# Mutating a minibinder against a Woeseiaceae CoA-binding domain-containing protein

The target is a CoA-binding domain-containing protein from Woeseiaceae.

Target sequence: MSSAQDEYDDNELRRILDDTDTIAMLGASPRGNRDSHRVMRYLQQKGYRVIPVNPTLDADQTILGERVYAALADIPDEFQMVDVFRRSDAVAGIVDELLALRNKPAFLWLQLGVSDVNAANKAEDAGIEVVMDRCLKIEHSRLFS

Starting binder sequence: SAKARARARRRRLREELAPLFAELVERAREIKALSGQEGKPAEKARLIAELRQSEPYKAFMELYNEVQEDPEDDELLEELIPIFDTVHEAFA

Structure prediction before any mutation:
Amino acid sequence: MSSAQDEYDDNELRRILDDTDTIAMLGASPRGNRDSHRVMRYLQQKGYRVIPVNPTLDADQTILGERVYAALADIPDEFQMVDVFRRSDAVAGIVDELLALRNKPAFLWLQLGVSDVNAANKAEDAGIEVVMDRCLKIEHSRLFS
Amino acid sequence: SAKARARARRRRLREELAPLFAELVERAREIKALSGQEGKPAEKARLIAELRQSEPYKAFMELYNEVQEDPEDDELLEELIPIFDTVHEAFA
Repeated sequence: MSSAQDEYDDNELRRILDDTDTIAMLGASPRGNRDSHRVMRYLQQKGYRVIPVNPTLDADQTILGERVYAALADIPDEFQMVDVFRRSDAVAGIVDELLALRNKPAFLWLQLGVSDVNAANKAEDAGIEVVMDRCLKIEHSRLFS
Repeated sequence: SAKARARARRRRLREELAPLFAELVERAREIKALSGQEGKPAEKARLIAELRQSEPYKAFMELYNEVQEDPEDDELLEELIPIFDTVHEAFA
């Protein structure tokens, strides 16, 4: 049985977005027509800092003015949210990575088409609030229009 | 190969997915039309939830996400983006 991924309370989503300043984005892309790029641009324009993470890109590469990191653990800055543009089968490993960080993020956001109920439950048991199968851009636009 | 994958996707789209995507867009437009009426937000939310669980939506998102990850199939991605946007504008 899936968690509450189909129905999220708008006030809960607003609180998550209000409590976020810096987002680490897994699966970030330098290509402008990719969803991760489109969402990163939107979030930056709304005042969020977005730190792109993608191990397949060169370490000296930037995306939308931000340095690309190979892994979450490489980021020197604190972040409240991890935003995931990866296949659902990567989510369990991502949760393990979050739990190994010195400072766990408060939020894990899985973008459209990304979900893993068991991994989400594991993250929530450790105090990380999870949103699945939603787009940050769509929800922000809807909630703060 | 990347070109073989792109050809397979186009064949599948043409032969299997086109009617599902047409249904998806039609249902998204019907949901959006409710926003201009004094209908209850709960009915719109219920129809959105039903569409998100439907075969047309799941089939579209499966192809869309597959193409998002393939640098060699940018032309198909450009064709799918308007559908993606139409559907998700209705969710807002």

All structures and binding effects here are computed predictions, not experimental findings.

## Aspartate 74 to serine, isoleucine 81 to leucine

Binder Asp74, in a loop, forms salt bridges with target Arg31 and Arg34. Binder Ile81, on helix 4, grazes target Asn33 and Arg38. The two mutations together: a worse predicted binder, so the starting design remains the reference.

Ser74 hydrogen-bonds to target Asn33, while Leu81 stays peripheral. A neutral hydroxyl is probably a poor substitute for a carboxylate beside arginines.

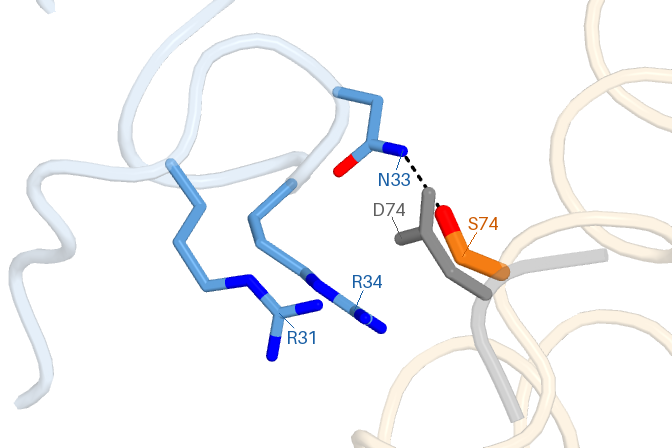
Aspartate 74 to serine, with the old side chain gray, the new one orange, and target Arg31, Asn33 and Arg34 blue. Throughout, dashed lines are the polar contacts of just the one model drawn; the text counts only contacts that most of the models share.

## Arginine 52 to valine, tyrosine 57 to phenylalanine, tyrosine 64 to glutamine

Binder Arg52, on helix 2, bonds to the carboxylate and backbone of target Asp133. On helix 3, Tyr57 brushes target Leu112, and Tyr64 rests against and hydrogen-bonds to target Asp35. Computed for this mutant: much weaker binding.

No reliable pose emerges. Removing partners of both target aspartates may be responsible.

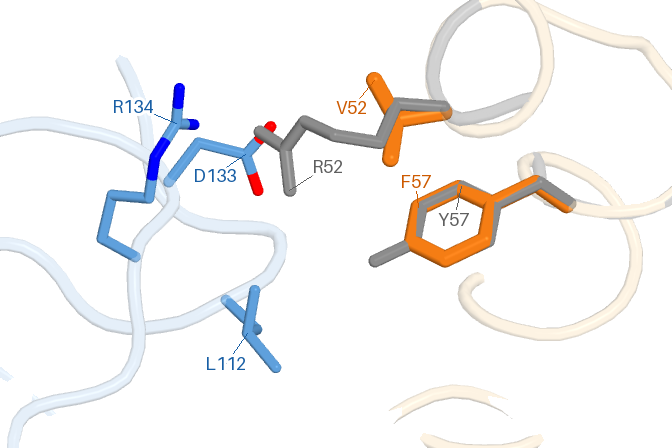
Arginine 52 to valine and tyrosine 57 to phenylalanine, overlaid on the reference pose beside target Leu112, Asp133 and Arg134.

## Glutamine 68 to arginine, phenylalanine 84 to tyrosine

Binder Gln68, on helix 3, lies against target Arg34 and Asp35, hydrogen-bonding to both. Phe84, on helix 4, covers target Leu112. The predicted verdict on this mutant: an impaired binder.

Arg68 gains a salt bridge to target Asp35, which binder Tyr84 also touches, but binder Tyr64, Asp70 and Pro71 lose hydrogen bonds. The larger side chains may unsettle the surrounding network.

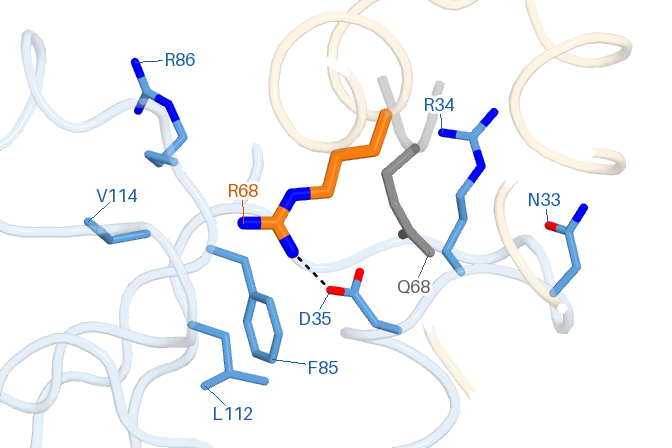
Glutamine 68 to arginine, near target Arg34, Asp35 and Phe85.

## Glutamate 38 to proline, tyrosine 57 to phenylalanine

Binder Glu38 sits in a loop without lasting target contact, and Tyr57 only skims target Leu112. The model says these mutations strengthen the interface, and this mutant becomes the reference.

Phe57 lightly touches target Leu112 and Asp133. Binder Arg52 loses its salt bridge, but new packing reaches target Arg134, Lys137 and Ile138. Pro38, also out of contact, may stiffen its loop, though this mutant cannot separate the two contributions.

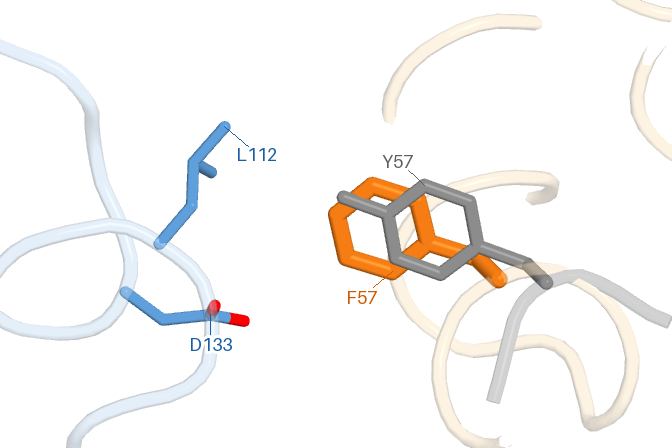
Tyrosine 57 to phenylalanine, beside target Leu112 and Asp133.

## Tyrosine 64 to glycine, aspartate 70 to alanine, aspartate 74 to asparagine

Binder Tyr64 holds target Asp35. In the binder's loop, the Asp70 backbone bonds to target Arg34, and Asp74 pairs with target Arg31 and Arg34. Predicted affinity for this mutant is flagged sharply down.

Gly64 loses contact, Ala70 keeps the backbone bond, and Asn74 offers only hydrogen bonds, to target Asn33 and Arg34. Likely costs are the missing ring, reduced negative charge and glycine's tendency to loosen helices.

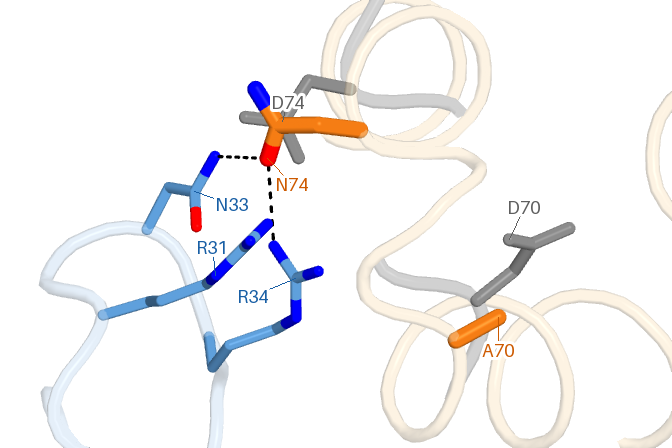
Aspartate 74 to asparagine and aspartate 70 to alanine, with target Arg31, Asn33 and Arg34.

## Alanine 49 to leucine, asparagine 65 to serine, valine 67 to threonine

Binder Ala49, on helix 2, grazes target Glu7. On helix 3, Asn65 hydrogen-bonds to the backbone of target Leu112, and Val67 brushes target Arg34. Relative to the reference, these mutations greatly weaken the modelled association.

Leu49 meets target Asp6 and Thr67 stays marginal, while Ser65 loses contact. Serine is probably too short to reach the target backbone.

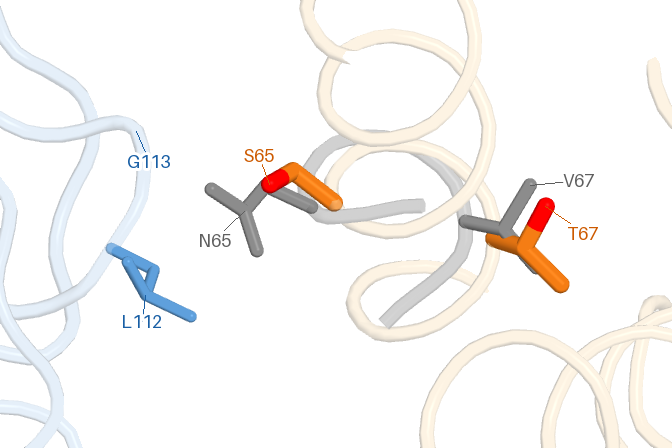
Asparagine 65 to serine and valine 67 to threonine, with target Leu112 and Gly113.

## Glutamine 68 to methionine, phenylalanine 84 to tryptophan

Binder Gln68 hydrogen-bonds with target Arg34 and Asp35, and Phe84 leans on target Leu112. This pair of mutations: a far worse predicted binder.

The mutant cannot be placed with confidence. Methionine lacks glutamine's hydrogen-bonding amide, and tryptophan may crowd the site, so either could contribute.

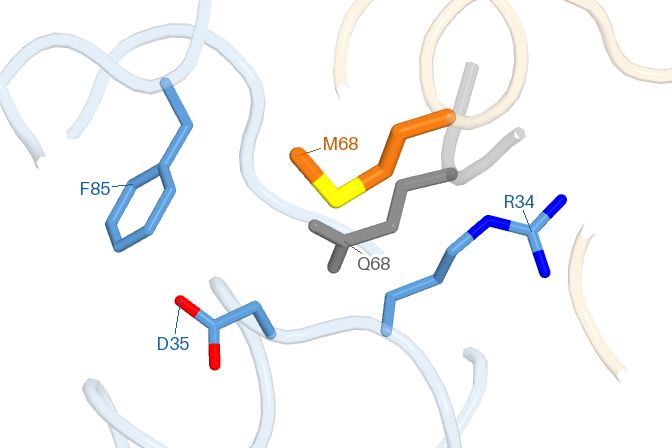
Glutamine 68 to methionine, with target Arg34, Asp35 and Phe85.

## Histidine 88 to phenylalanine

Binder His88, on helix 4, sits against target Lys137 and Ile138. Computed for this mutation: much weaker binding to the target.

Phe88 touches the same residues, so the contacts do not explain the loss.

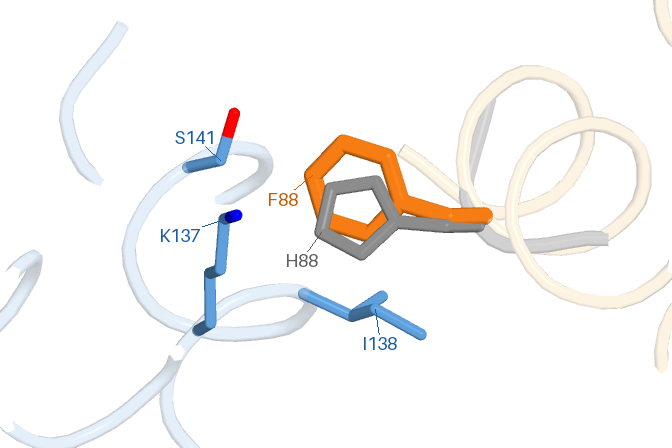
Histidine 88 to phenylalanine, beside target Lys137, Ile138 and Ser141.

## Methionine 61 to arginine, isoleucine 81 to aspartate, phenylalanine 84 to tryptophan

Binder Met61, on helix 3, joins Phe84 against target Leu112, while Ile81 just reaches target Asn33 and Arg38. The predicted verdict: a severely impaired binder.

Arg61 forms a salt bridge with target Asp35, Asp81 forms one with target Arg38, and Trp84 spans target Leu112 and Ile138. However, binder Tyr64 leaves target Asp35 for target Arg38. The new ion pairs may not repay that disruption and the cost of burying charge beside a leucine.

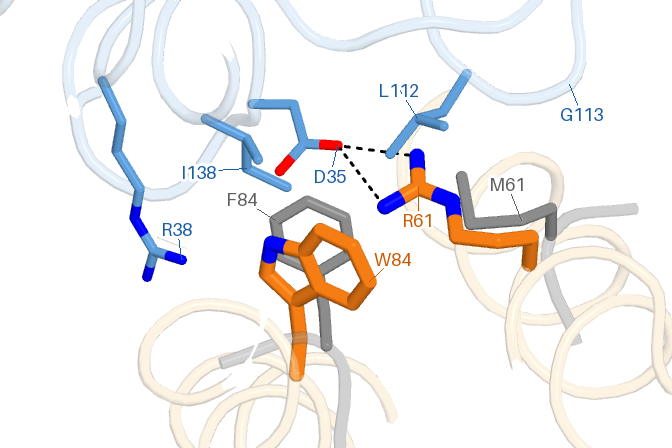
Phenylalanine 84 to tryptophan and methionine 61 to arginine, with target Asp35, Arg38, Leu112 and Ile138.

## Glutamate 69 to glutamine, glutamate 78 to glycine, aspartate 85 to methionine

Binder Glu69, on helix 3, forms a salt bridge with target Arg87. On helix 4, Glu78 hydrogen-bonds to target Asn33, and Asp85 pairs with target Arg38. The model says these mutations greatly weaken the interface.

No dependable complex is predicted. Stripping acids that face an arginine-rich surface is a plausible cause.

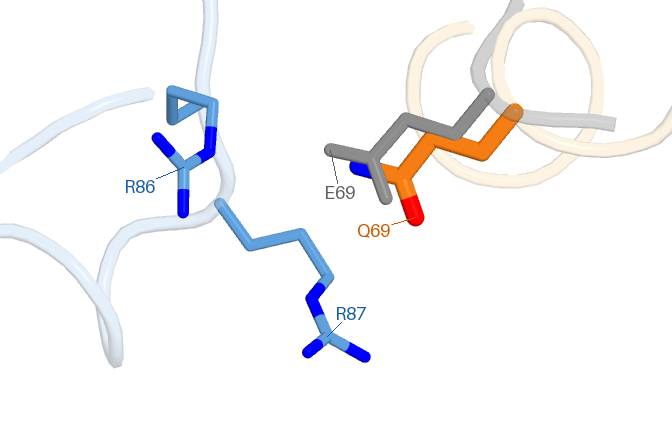
Glutamate 69 to glutamine, overlaid on the reference pose beside target Arg86 and Arg87.

## Aspartate 73 to glutamate

Binder Asp73 lies in a loop and makes no persistent target contact. Predicted affinity for this mutant is flagged roughly flat, and the reference stands.

Glu73 keeps the charge and likewise finds no partner, which fits the lack of effect on this background.

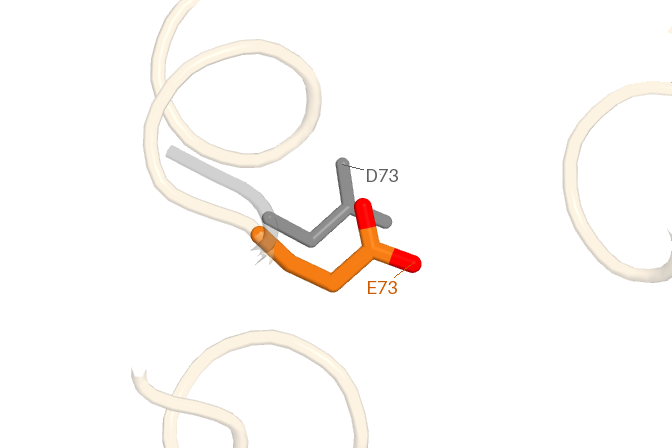
Aspartate 73 to glutamate, with no target residue near enough to draw.

## Leucine 47 to arginine

Binder Leu47, on helix 2, has no stable contact with the target. Relative to the reference, this mutation strengthens the predicted association. The new reference carries Pro38, Arg47 and Phe57.

Arg47 does not engage the target either, so contacts leave the gain unexplained. An effect on the binder's own fold is possible.

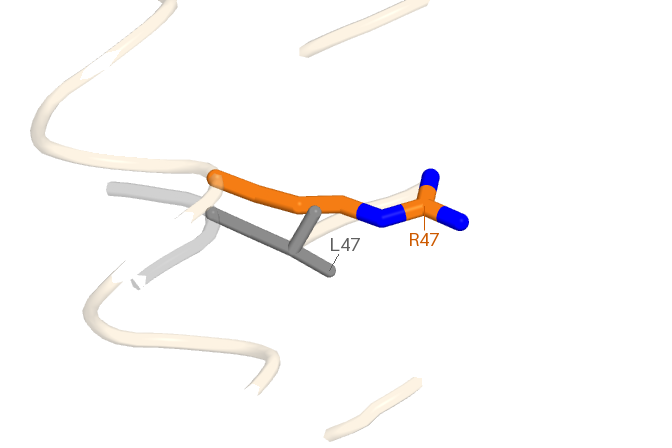
Leucine 47 to arginine, with no target residue within drawing range.

## Phenylalanine 57 to tyrosine

Binder Phe57 lightly touches target Leu112 and Asp133. Restoring the hydroxyl: a far worse predicted binder.

Tyr57 grazes only target Leu112. Some hydrogen bonds return elsewhere, but binder Arg52, Phe84 and Phe91 lose packing against target Asp133, Asp35 and Ile138, respectively. A hydroxyl without a target partner may disturb the fit, suggesting that Phe57 contributes to the earlier gain alongside Pro38.

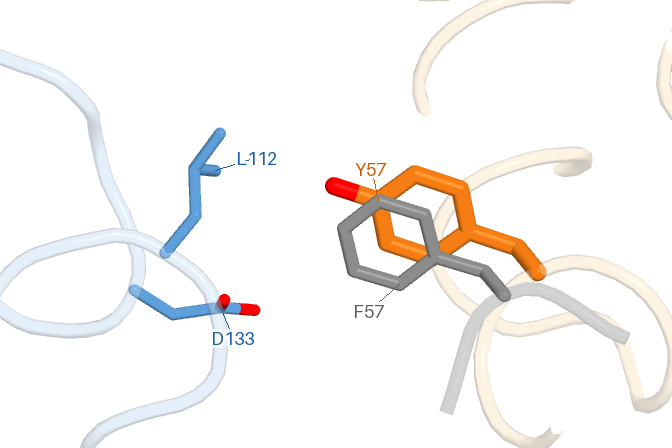
Phenylalanine 57 to tyrosine, beside target Leu112 and Asp133.

## Phenylalanine 57 to tyrosine, aspartate 73 to glutamate

Binder Phe57 skims target Leu112 and Asp133, while binder Asp73 has no regular partner. Computed for the pair: weaker binding to the target.

Tyr57 again makes no hydrogen bond to the target, and Glu73 remains out of contact. Binder Arg52 loses packing and Asn65 loses its bond to target Leu112, perhaps through a similar disturbance by the hydroxyl.

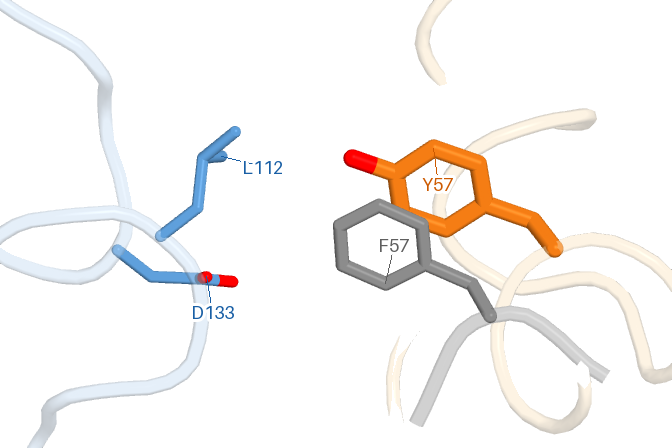
Phenylalanine 57 to tyrosine in the double mutant, with target Leu112 and Asp133.

## Methionine 61 to valine, tyrosine 64 to glutamate, phenylalanine 84 to tyrosine

Binder Met61 covers target Leu112 and Gly113, Tyr64 bonds to target Asp35, and Phe84 touches target Asp35 and Leu112. The modelled verdict: an impaired binder.

Val61 hardly reaches the target, Tyr84 loses target Leu112, and Glu64 places negative charge near target Asp35. Thinner hydrophobic packing and charge repulsion probably combine.

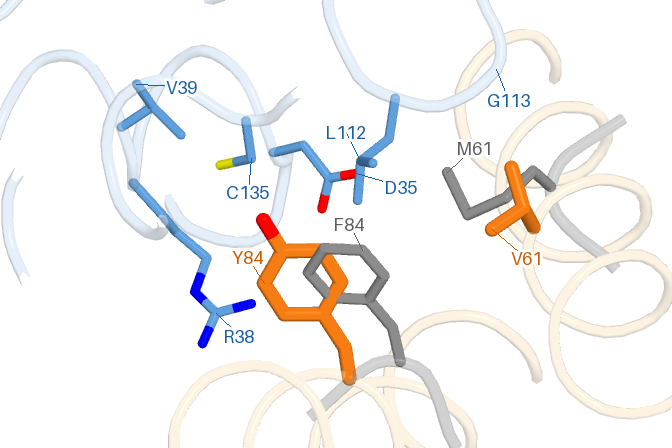
Phenylalanine 84 to tyrosine and methionine 61 to valine, with target Asp35, Leu112 and Gly113.

## Aspartate 73 to glutamate, with Arg47 present

Binder Asp73 still lacks a lasting target contact in the current reference. The model says this mutation greatly weakens the interface.

Glu73 makes no steady contact either, so the cause is unclear. The same mutation is about neutral with binder Leu47, a warning that even conservative changes can depend on background.

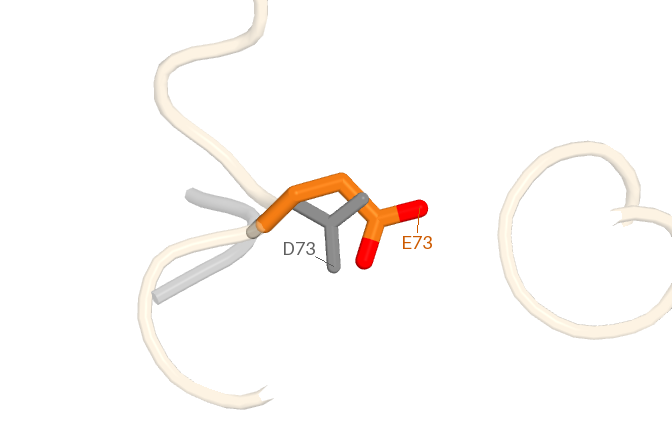
Aspartate 73 to glutamate, with no target residue close enough to show.

## Phenylalanine 57 to tyrosine, glutamate 75 to proline, histidine 88 to phenylalanine

Binder Phe57 brushes target Leu112 and Asp133. Binder Glu75, at the start of helix 4, has no steady target contact, and His88 rests on target Ile138. Predicted affinity is flagged up, and this mutant becomes the reference.

Tyr57 now hydrogen-bonds to target Asp133 and the backbone of target Gly113, while Phe88 lies against target Lys137 and Ile138. Binder Asp73 takes over from Asp74 in pairing with target Arg31 and Arg34. Pro75 stays out of contact but may reshape the adjoining loop and reseat the binder. Tyr57 and Phe88 are each unfavorable alone, so the gain appears to depend on the combination.

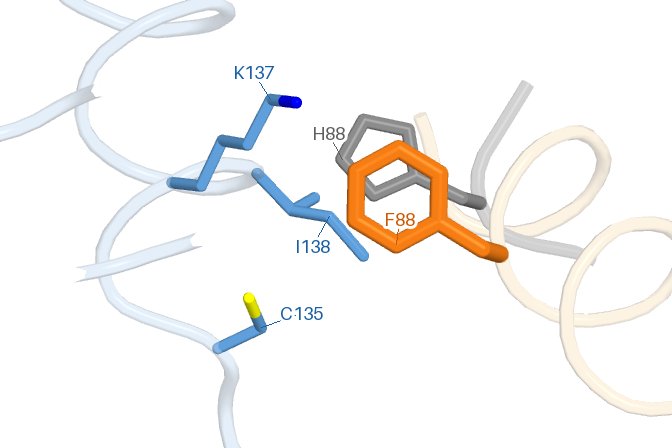
Histidine 88 to phenylalanine, with target Cys135, Lys137 and Ile138.

## The best design and what this target wants

This last reference is the best overall, with a confidently modelled interface and far better predicted binding than the start. It carries Pro38, Arg47, Pro75 and Phe88, with position 57 back to tyrosine.

Final binder sequence: SAKARARARRRRLREELAPLFAELVERAREIKALSGQPGKPAEKARRIAELRQSEPYKAFMELYNEVQEDPEDDPLLEELIPIFDTVFEAFA

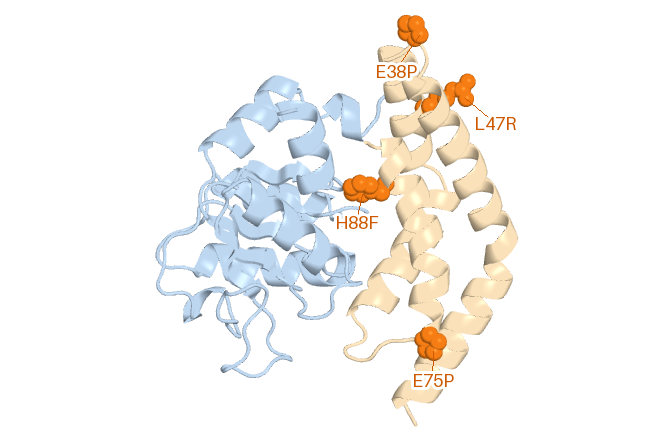
The final complex, with the target pale blue, the binder pale orange and side chains that differ from the start as orange spheres.

The predictions favor binder acids facing the target's arginines: a loop aspartate at 73 or 74 for target Arg31 and Arg34, Glu69 for target Arg87, and Asp85 for target Arg38. They also favor hydrogen-bond donors, with Tyr64 and Gln68 at target Asp35, Arg52 at target Asp133, and Asn65 at the backbone of target Leu112. Nonpolar binder residues Met61, Phe84 and Phe91 surround that leucine. Much of this evidence comes from combined mutations, so individual contributions remain uncertain.

At binder position 57, phenylalanine is preferred unless tyrosine's hydroxyl finds partners, and Phe88 is favored only alongside Tyr57 and Pro75. Positions outside the interface also matter, as Arg47 shows.

The predictions disfavor mutants that remove interface acids, replace Tyr64 or Gln68, shorten Asn65 or enlarge Phe84, as well as those that gain salt bridges at the expense of established hydrogen bonds.